Editing a nanobody against a Paenibacillus MarR family regulator

The target is a MarR family winged helix-turn-helix transcriptional regulator from an unclassified Paenibacillus, possibly a single domain of it: MAKEMGQVFSSSVKTSCTKLEILCHIHSRTEMNQLELQTLLGVDAAAVTRHLRDLKEQQLIFSRKNENDKRNIIVALTPQGESELTELTRRKELFLDKMTRDFSDEELKVMTSFIARISSNLK

The starting binder is a nanobody: QVQLQESGGGLVQAGGSLRLSCAASGNVSNIYVMGWYRQAPGKEREFVAGILRDGSTQYADSVKGRFTISRDNAKNTVYLQMNSLKPEDTAVYYCAVVAGSSDNPYESYAYWGQGTQVTVSS

Here is the predicted structure of the unmutated complex.
Amino acid sequence: MAKEMGQVFSSSVKTSCTKLEILCHIHSRTEMNQLELQTLLGVDAAAVTRHLRDLKEQQLIFSRKNENDKRNIIVALTPQGESELTELTRRKELFLDKMTRDFSDEELKVMTSFIARISSNLK
Amino acid sequence: QVQLQESGGGLVQAGGSLRLSCAASGNVSNIYVMGWYRQAPGKEREFVAGILRDGSTQYADSVKGRFTISRDNAKNTVYLQMNSLKPEDTAVYYCAVVAGSSDNPYESYAYWGQGTQVTVSS
């Protein structure tokens, strides 16, 4: 189920959940370093580096080395990156609306409580 | 609200130079990124050059060595010096910025100019 939902998300929104999450974090903070992204995403440095390289190749971010710590890379959204984020967020909202169509508010609350209990049991 | 005022476009012979400028005004608290894009008739808008607050620059391969971007942070103004112009540089040039808003300093927004025509004759 989770893998299938991720594949449908990617085809519907035209980006991965992880790449969209990265763009949202940079947007919220205007500039970020790579270590902050690792912490927020809970992933290793290699995964973040790969995602940032892909986003830079798509011209969605600028990057520079931190003058005080040249091992750290600082990133910011380009004007194109900000405009694309707006469109990707719109597509995400449409995907979420489609996913929850035909559920009542009561059904969604019950489903959320079931998922929370499953998550709790796995800790 | 942010307004972008572009100037400096026009007609120039191949090999010539033009300098574009774009001043940002309005309710913008911080401008973090400034840049230039261009769109030729029948083509998609493409990146030309960008500059960060610290002066770091990035250029499209097609303009490297011919174009220079710079900014004046005190005036919230970005410049594009275009040298050795070619007919293929003919396009509408758009100024674009990423800035924070005074209402939500933790979020940034993109703002786009209306464009200025650059025409390079052979």

The site spans the target's helical residues H27, S28 and P79 through E93, a strand surface including F62, R64 and A76, and loop residues such as T30 and Q59. Initially, the binder's Y37, A96, V98, A110 and W112 gather around target P79, while its V33, F47, L52 and Q58 cover target F62. Numbering runs sequentially along each chain, without an antibody scheme. All structures and binding effects here are predicted by computation, and none is measured.

1. What does G100R do in CDR3? It is predicted to strengthen binding. The glycine has no lasting contact, whereas arginine reaches target T30 and hydrogen bonds to both it and the backbone of H27. A long hydrogen-bond donor appears to suit this polar patch, even though binder S108 loses a bond to H27. This variant becomes the working design.

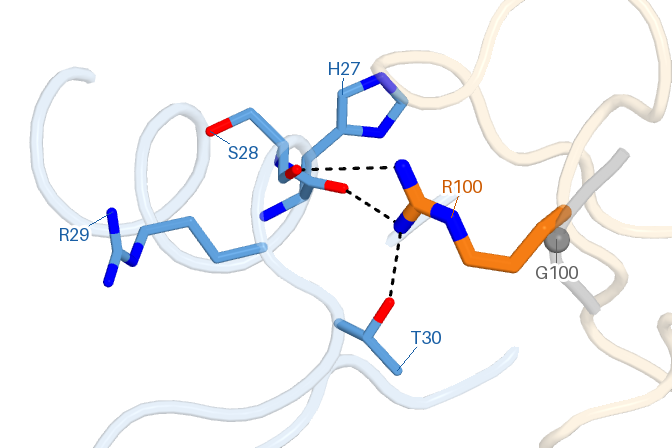
G100R near target H27, S28, R29 and T30, with the old side chain gray, the new one orange and target residues blue. Dashes in these pictures mark polar contacts in a single prediction; only those that persist from model to model count as bonds in the text.

2. How does L52N/D54N/Y106N fare, across CDR2 and CDR3? It is expected to hurt and is dropped. Binder L52 normally rests against target F62 and R64, D54 forms a salt bridge with R64, and Y106 only grazes the site. The variant cannot be placed reliably, but losing both a hydrophobic contact and a charge pair is a plausible cause.

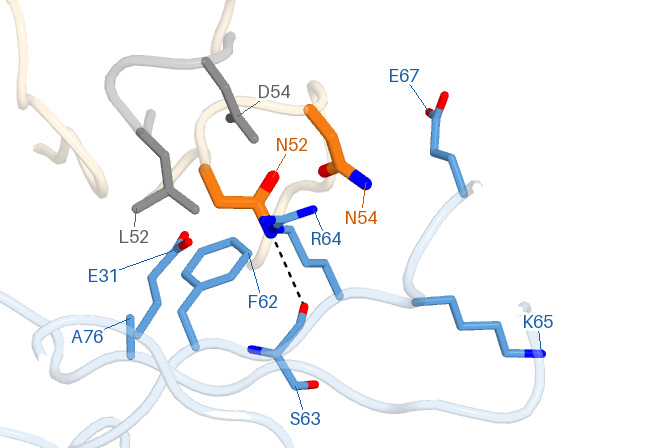
L52N/D54N with target E31, F62, R64 and nearby residues.

3. What about A96W/V98H/Y106I, all in CDR3? This variant is predicted to bind far more weakly and is discarded. The binder's small A96 and V98 fit against target P79, with V98 also meeting E82. Bulky rings may crowd that spot, though no dependable structure emerges to show it.

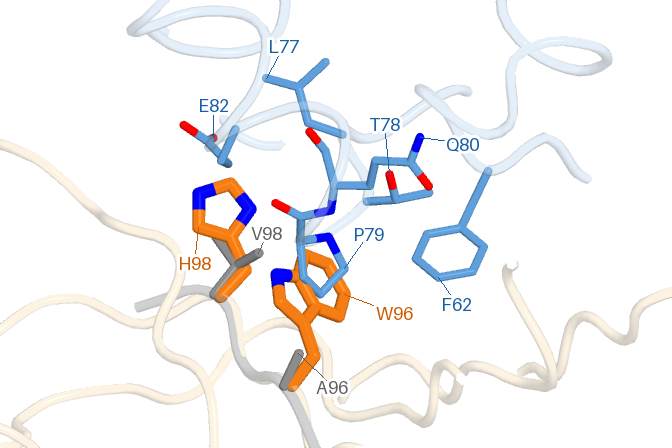
A96W/V98H laid onto the earlier pose, around target P79, Q80 and E82.

4. What follows from D54S/E107D/A110G, in CDR2 and CDR3? Predicted binding weakens sharply, so the working design stays. The edits remove the charge paired with target R64, shorten a side chain that hydrogen bonds to H27, and take a methyl group away from P79. Any of these could matter, and the variant's position is uncertain.

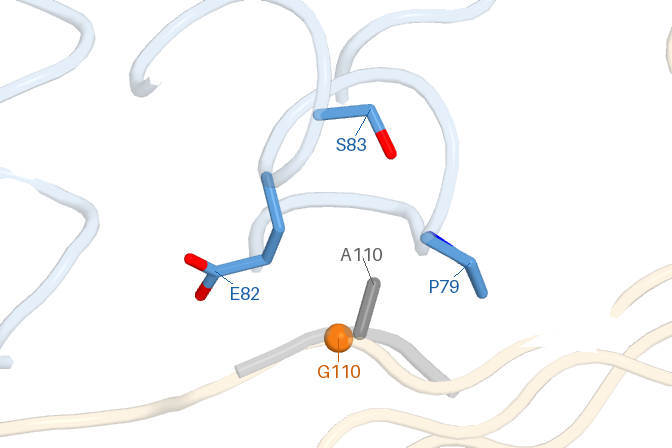
A110G beside target P79, E82 and S83.

5. How does L52H/Q58W/Y106L do, in the same two loops? It is expected to weaken binding and is not kept. Binder L52 and Q58 both lie against target F62, and Q58 hydrogen bonds to the backbone of S63. Histidine and tryptophan may fit this strand surface poorly, but their contacts cannot be established.

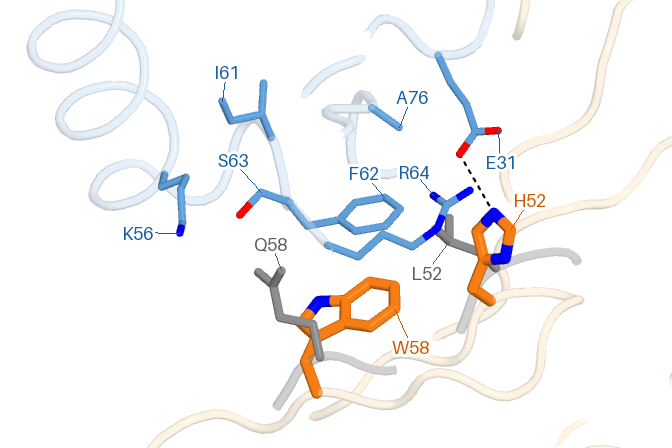
L52H/Q58W with target K56, F62, S63, R64 and their neighbors.

6. What happens with V33I/Q58R/S108T, one edit in each CDR? The variant is predicted to bind much more weakly and is set aside. Binder V33 sits between target F62 and P79, Q58 meets F62 and S63, and S108 hydrogen bonds to H27 and E82. All three grow, and the arginine adds positive charge near target K56 and R64. Crowding or repulsion is possible, though the model settles on no clear arrangement.

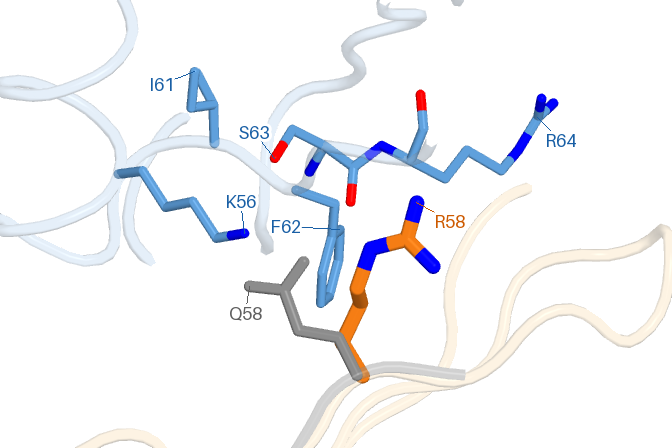
Q58R laid onto the earlier pose, near target K56, F62, S63 and R64.

7. What does Y32V/A99N/Y106L bring to CDR1 and CDR3? Together the edits are expected to help, and all enter the working design. Binder position 32 gives up target T30 and merely brushes A76, while position 99 still has no stable contact. L106 lies against target S28 and bonds to H27 through its backbone, where tyrosine hardly made contact. Binder R100 also moves from T30 toward S28 and R29. A better-seated CDR3 may explain the gain, but Y106L also appears in round 5 and cannot take sole credit.

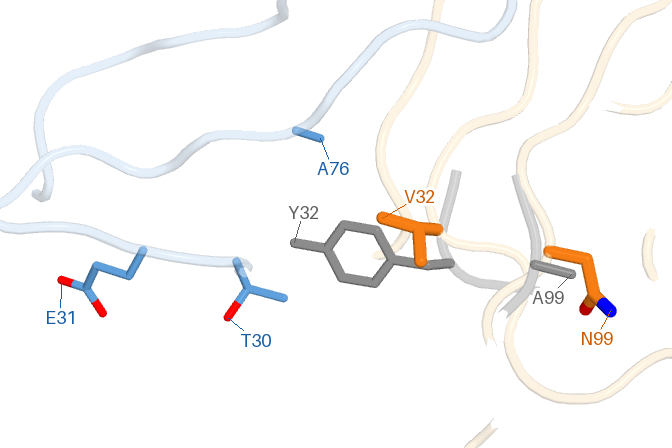
Y32V/A99N near target T30, E31 and A76.

8. How does S56R/T57G/Y109N compare, in CDR2 and CDR3? It is predicted to bind more weakly and is rejected. Binder S56 hydrogen bonds to target R64. Arginine there gains a salt bridge with E67 but sets its positive charge beside R64, which may cost more. Position 57 remains out of contact, N109 just reaches target E82, and binder S108 loses its bond to E82.

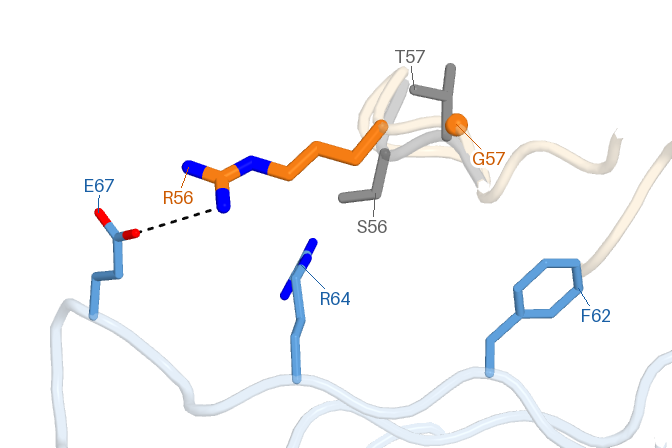
S56R/T57G with target F62, R64 and E67.

9. And S56R alone? It is expected to hurt badly, leaving the working design unchanged. No reliable placement is found, but this time the loss belongs to a single CDR2 edit. Replacing a small hydrogen-bond partner of target R64 with a long, like-charged side chain is the likely problem.

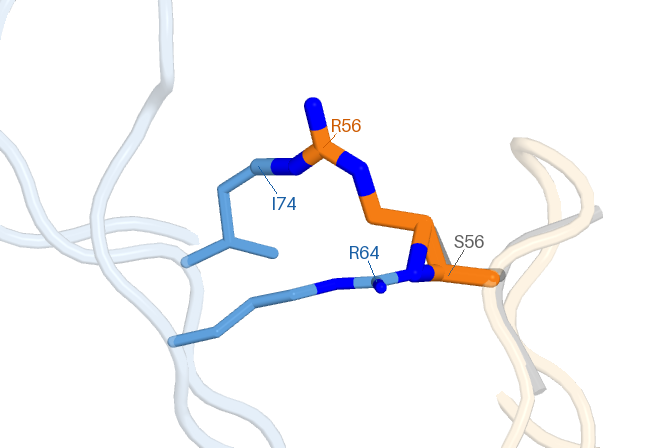
S56R beside target R64 and I74.

10. What comes of N30S/T57G/Q58G, in CDR1 and CDR2? The variant is predicted to bind more tightly and becomes the working design. Binder position 30 has no regular contact either way. Removing the Q58 side chain gives up contacts with target K56, Q59 and F62, and both glycines only skim the strand. The binder shifts: framework Y37 and F47 engage target T78, and the F47 backbone bonds to Q59. Meanwhile, binder D54 loses its salt bridge with R64, and R100 leaves S28 and R29. Trimming CDR2 may allow a better overall fit, though no edit is isolated.

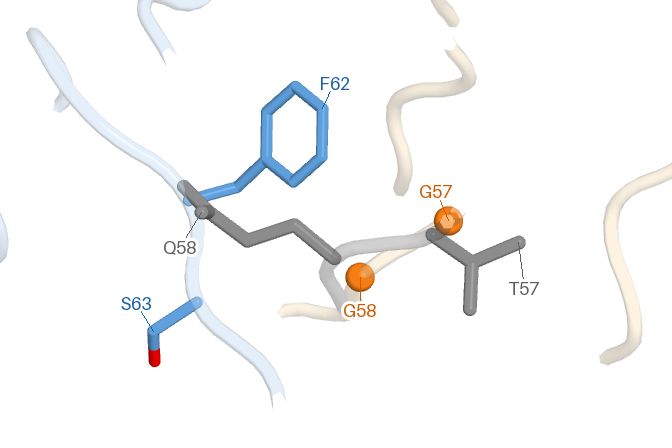
T57G/Q58G near target F62 and S63, with the old binder laid onto the new pose.

11. What is the effect of S108Y in CDR3? It is predicted to weaken binding and is not adopted. Serine makes only light contact, while tyrosine presses against target H27 and E82 and bonds to T86 through its backbone. However, binder R100 loses contacts with H27 and the salt bridge it now has with E82. The ring seems to displace a more valuable partner.

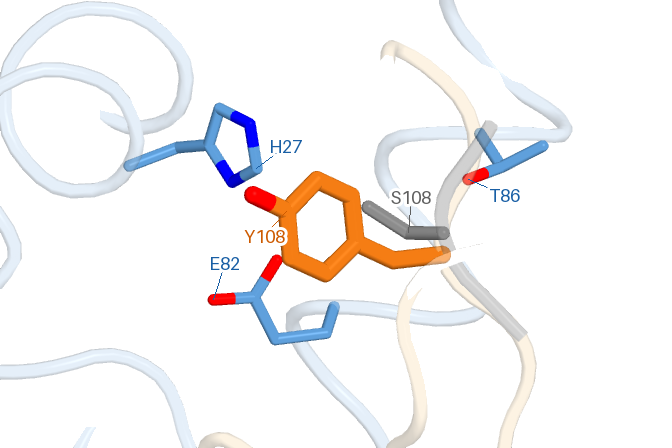
S108Y among target H27, E82 and T86.

12. Where does G35D/S56R/S102T lead, across all three CDRs? It is expected to hurt severely and is dropped. Binder G35 lies at the edge of target P79, an awkward place for a charge, and S102 grazes H27. S56R again replaces the hydrogen-bond partner of R64. That could suffice, although the new contacts are unresolved.

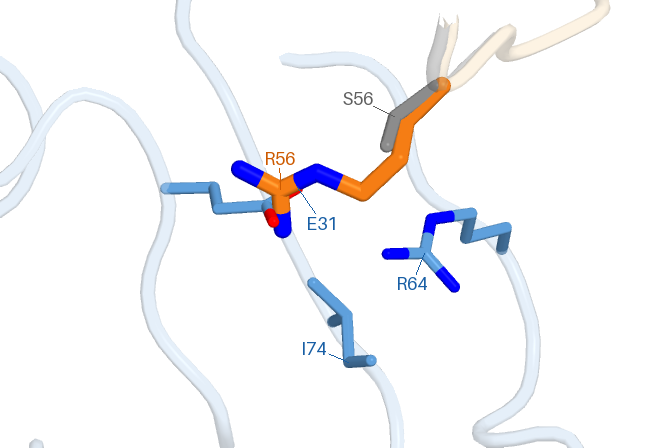
S56R laid onto the earlier pose, near target E31, R64 and I74.

13. How does L52Y/Y59K/N104G perform, in CDR2 and CDR3? Predicted binding is far weaker, and the edits are discarded. Binder L52 now nestles among target T30, E31, F62 and A76. Tyrosine keeps all but E31 and adds hydrogen bonds to E82 and the L77 backbone, while positions 59 and 104 stay peripheral. Binder R100 loses its bond to the H27 backbone, but the contacts do not explain so large a drop.

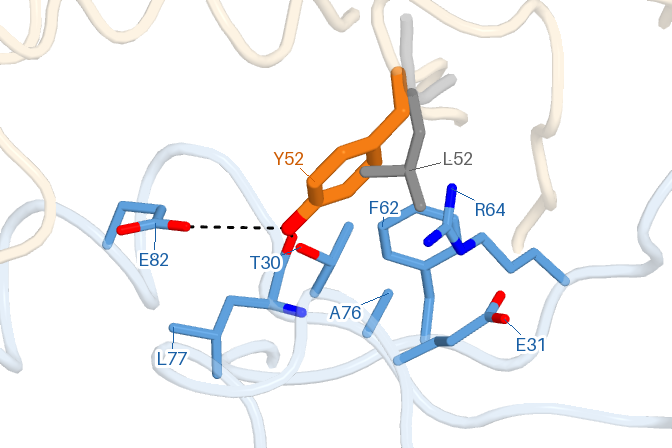
L52Y with target T30, E31, F62, A76, L77 and E82.

14. What does V98A change in CDR3? Predicted binding is about the same, so the working design keeps valine. Alanine preserves the contacts with target P79 and E82. Elsewhere, binder V32 and S108 gain contacts with E82 and E107 with T86, while D103 and P105 lose contacts with H27, and P105 with L85. These changes may roughly cancel.

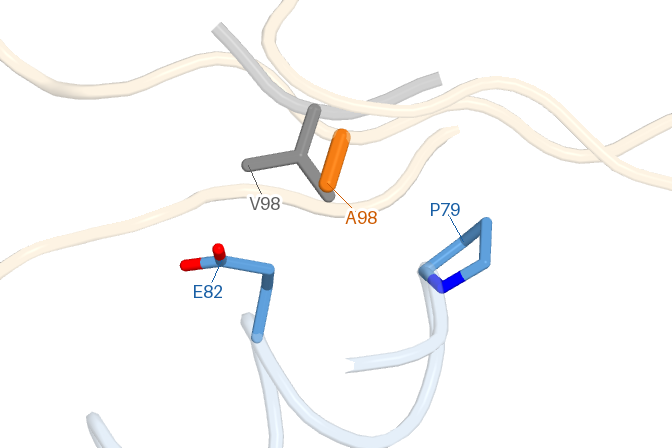
V98A against target P79 and E82.

15. What about V32Y/G57T/S108T, which restores starting residues in CDR1 and CDR2 and alters CDR3? It is predicted to weaken binding greatly and is not kept. Y32 goes beyond valine's light touch on target E82 to lie against both E82 and T30. T108 hydrogen bonds to T86, and position 57 stays marginal. Binder L52 loses T30 and P105 loses T89, so added bulk may be unseating neighbors.

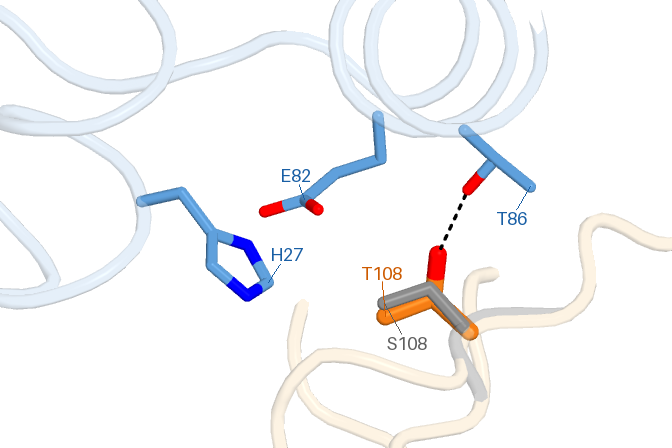
S108T near target H27, E82 and T86.

16. How does L52V/Y59P/V98E turn out, in CDR2 and CDR3? It is expected to bind far more weakly, and the working design stands. The edits shorten the leucine covering target F62 and A76, constrain the backbone near S63, and put an acid where valine meets P79 and E82. Repulsion from E82 is plausible, but there is no trustworthy structure to check.

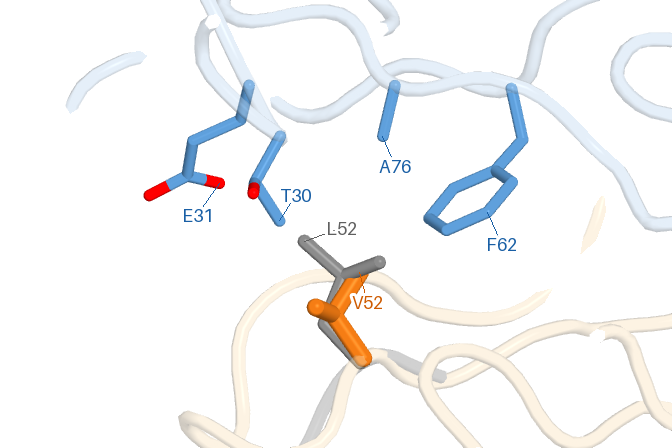
L52V laid onto the earlier pose, near target T30, E31, F62 and A76.

The best design comes from round 10 and carries N30S/Y32V/T57G/Q58G/A99N/G100R/Y106L: QVQLQESGGGLVQAGGSLRLSCAASGNVSSIVVMGWYRQAPGKEREFVAGILRDGSGGYADSVKGRFTISRDNAKNTVYLQMNSLKPEDTAVYYCAVVNRSSDNPLESYAYWGQGTQVTVSS

It is predicted to bind far more tightly than the start, with moderate confidence in the modelled interface.

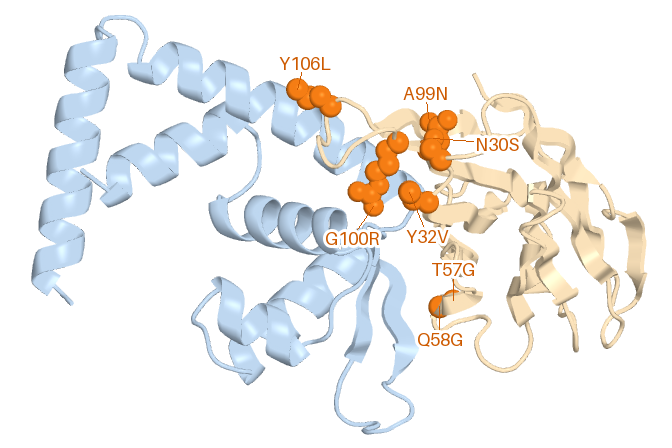
The final complex, with the target pale blue, the binder pale orange and side chains that differ from the start as orange spheres.

What does this target want from a binder? The predictions favor compact nonpolar side chains at binder positions 33, 96 and 98 around target P79, with alanine tolerated at 98. Framework aromatics Y37 and F47 cover target T78 to Q80, Q59 and F62, and binder D61 pairs with target K56. They favor leucine at 52 against F62 and A76, a small polar residue at 56 for R64, and arginine at 100 spanning H27 and E82. Binder P105 and L106 supply nonpolar contact along the target helix from L85 to R90. Small residues at 32, 57 and 58 are favored too, though only as parts of combined edits.

The predictions argue most directly against arginine at binder position 56 and tyrosine at 108. Less directly, they disfavor replacing L52 or putting bulk or charge against target P79. Extra contacts at an edited position are a poor guide when its neighbors lose theirs.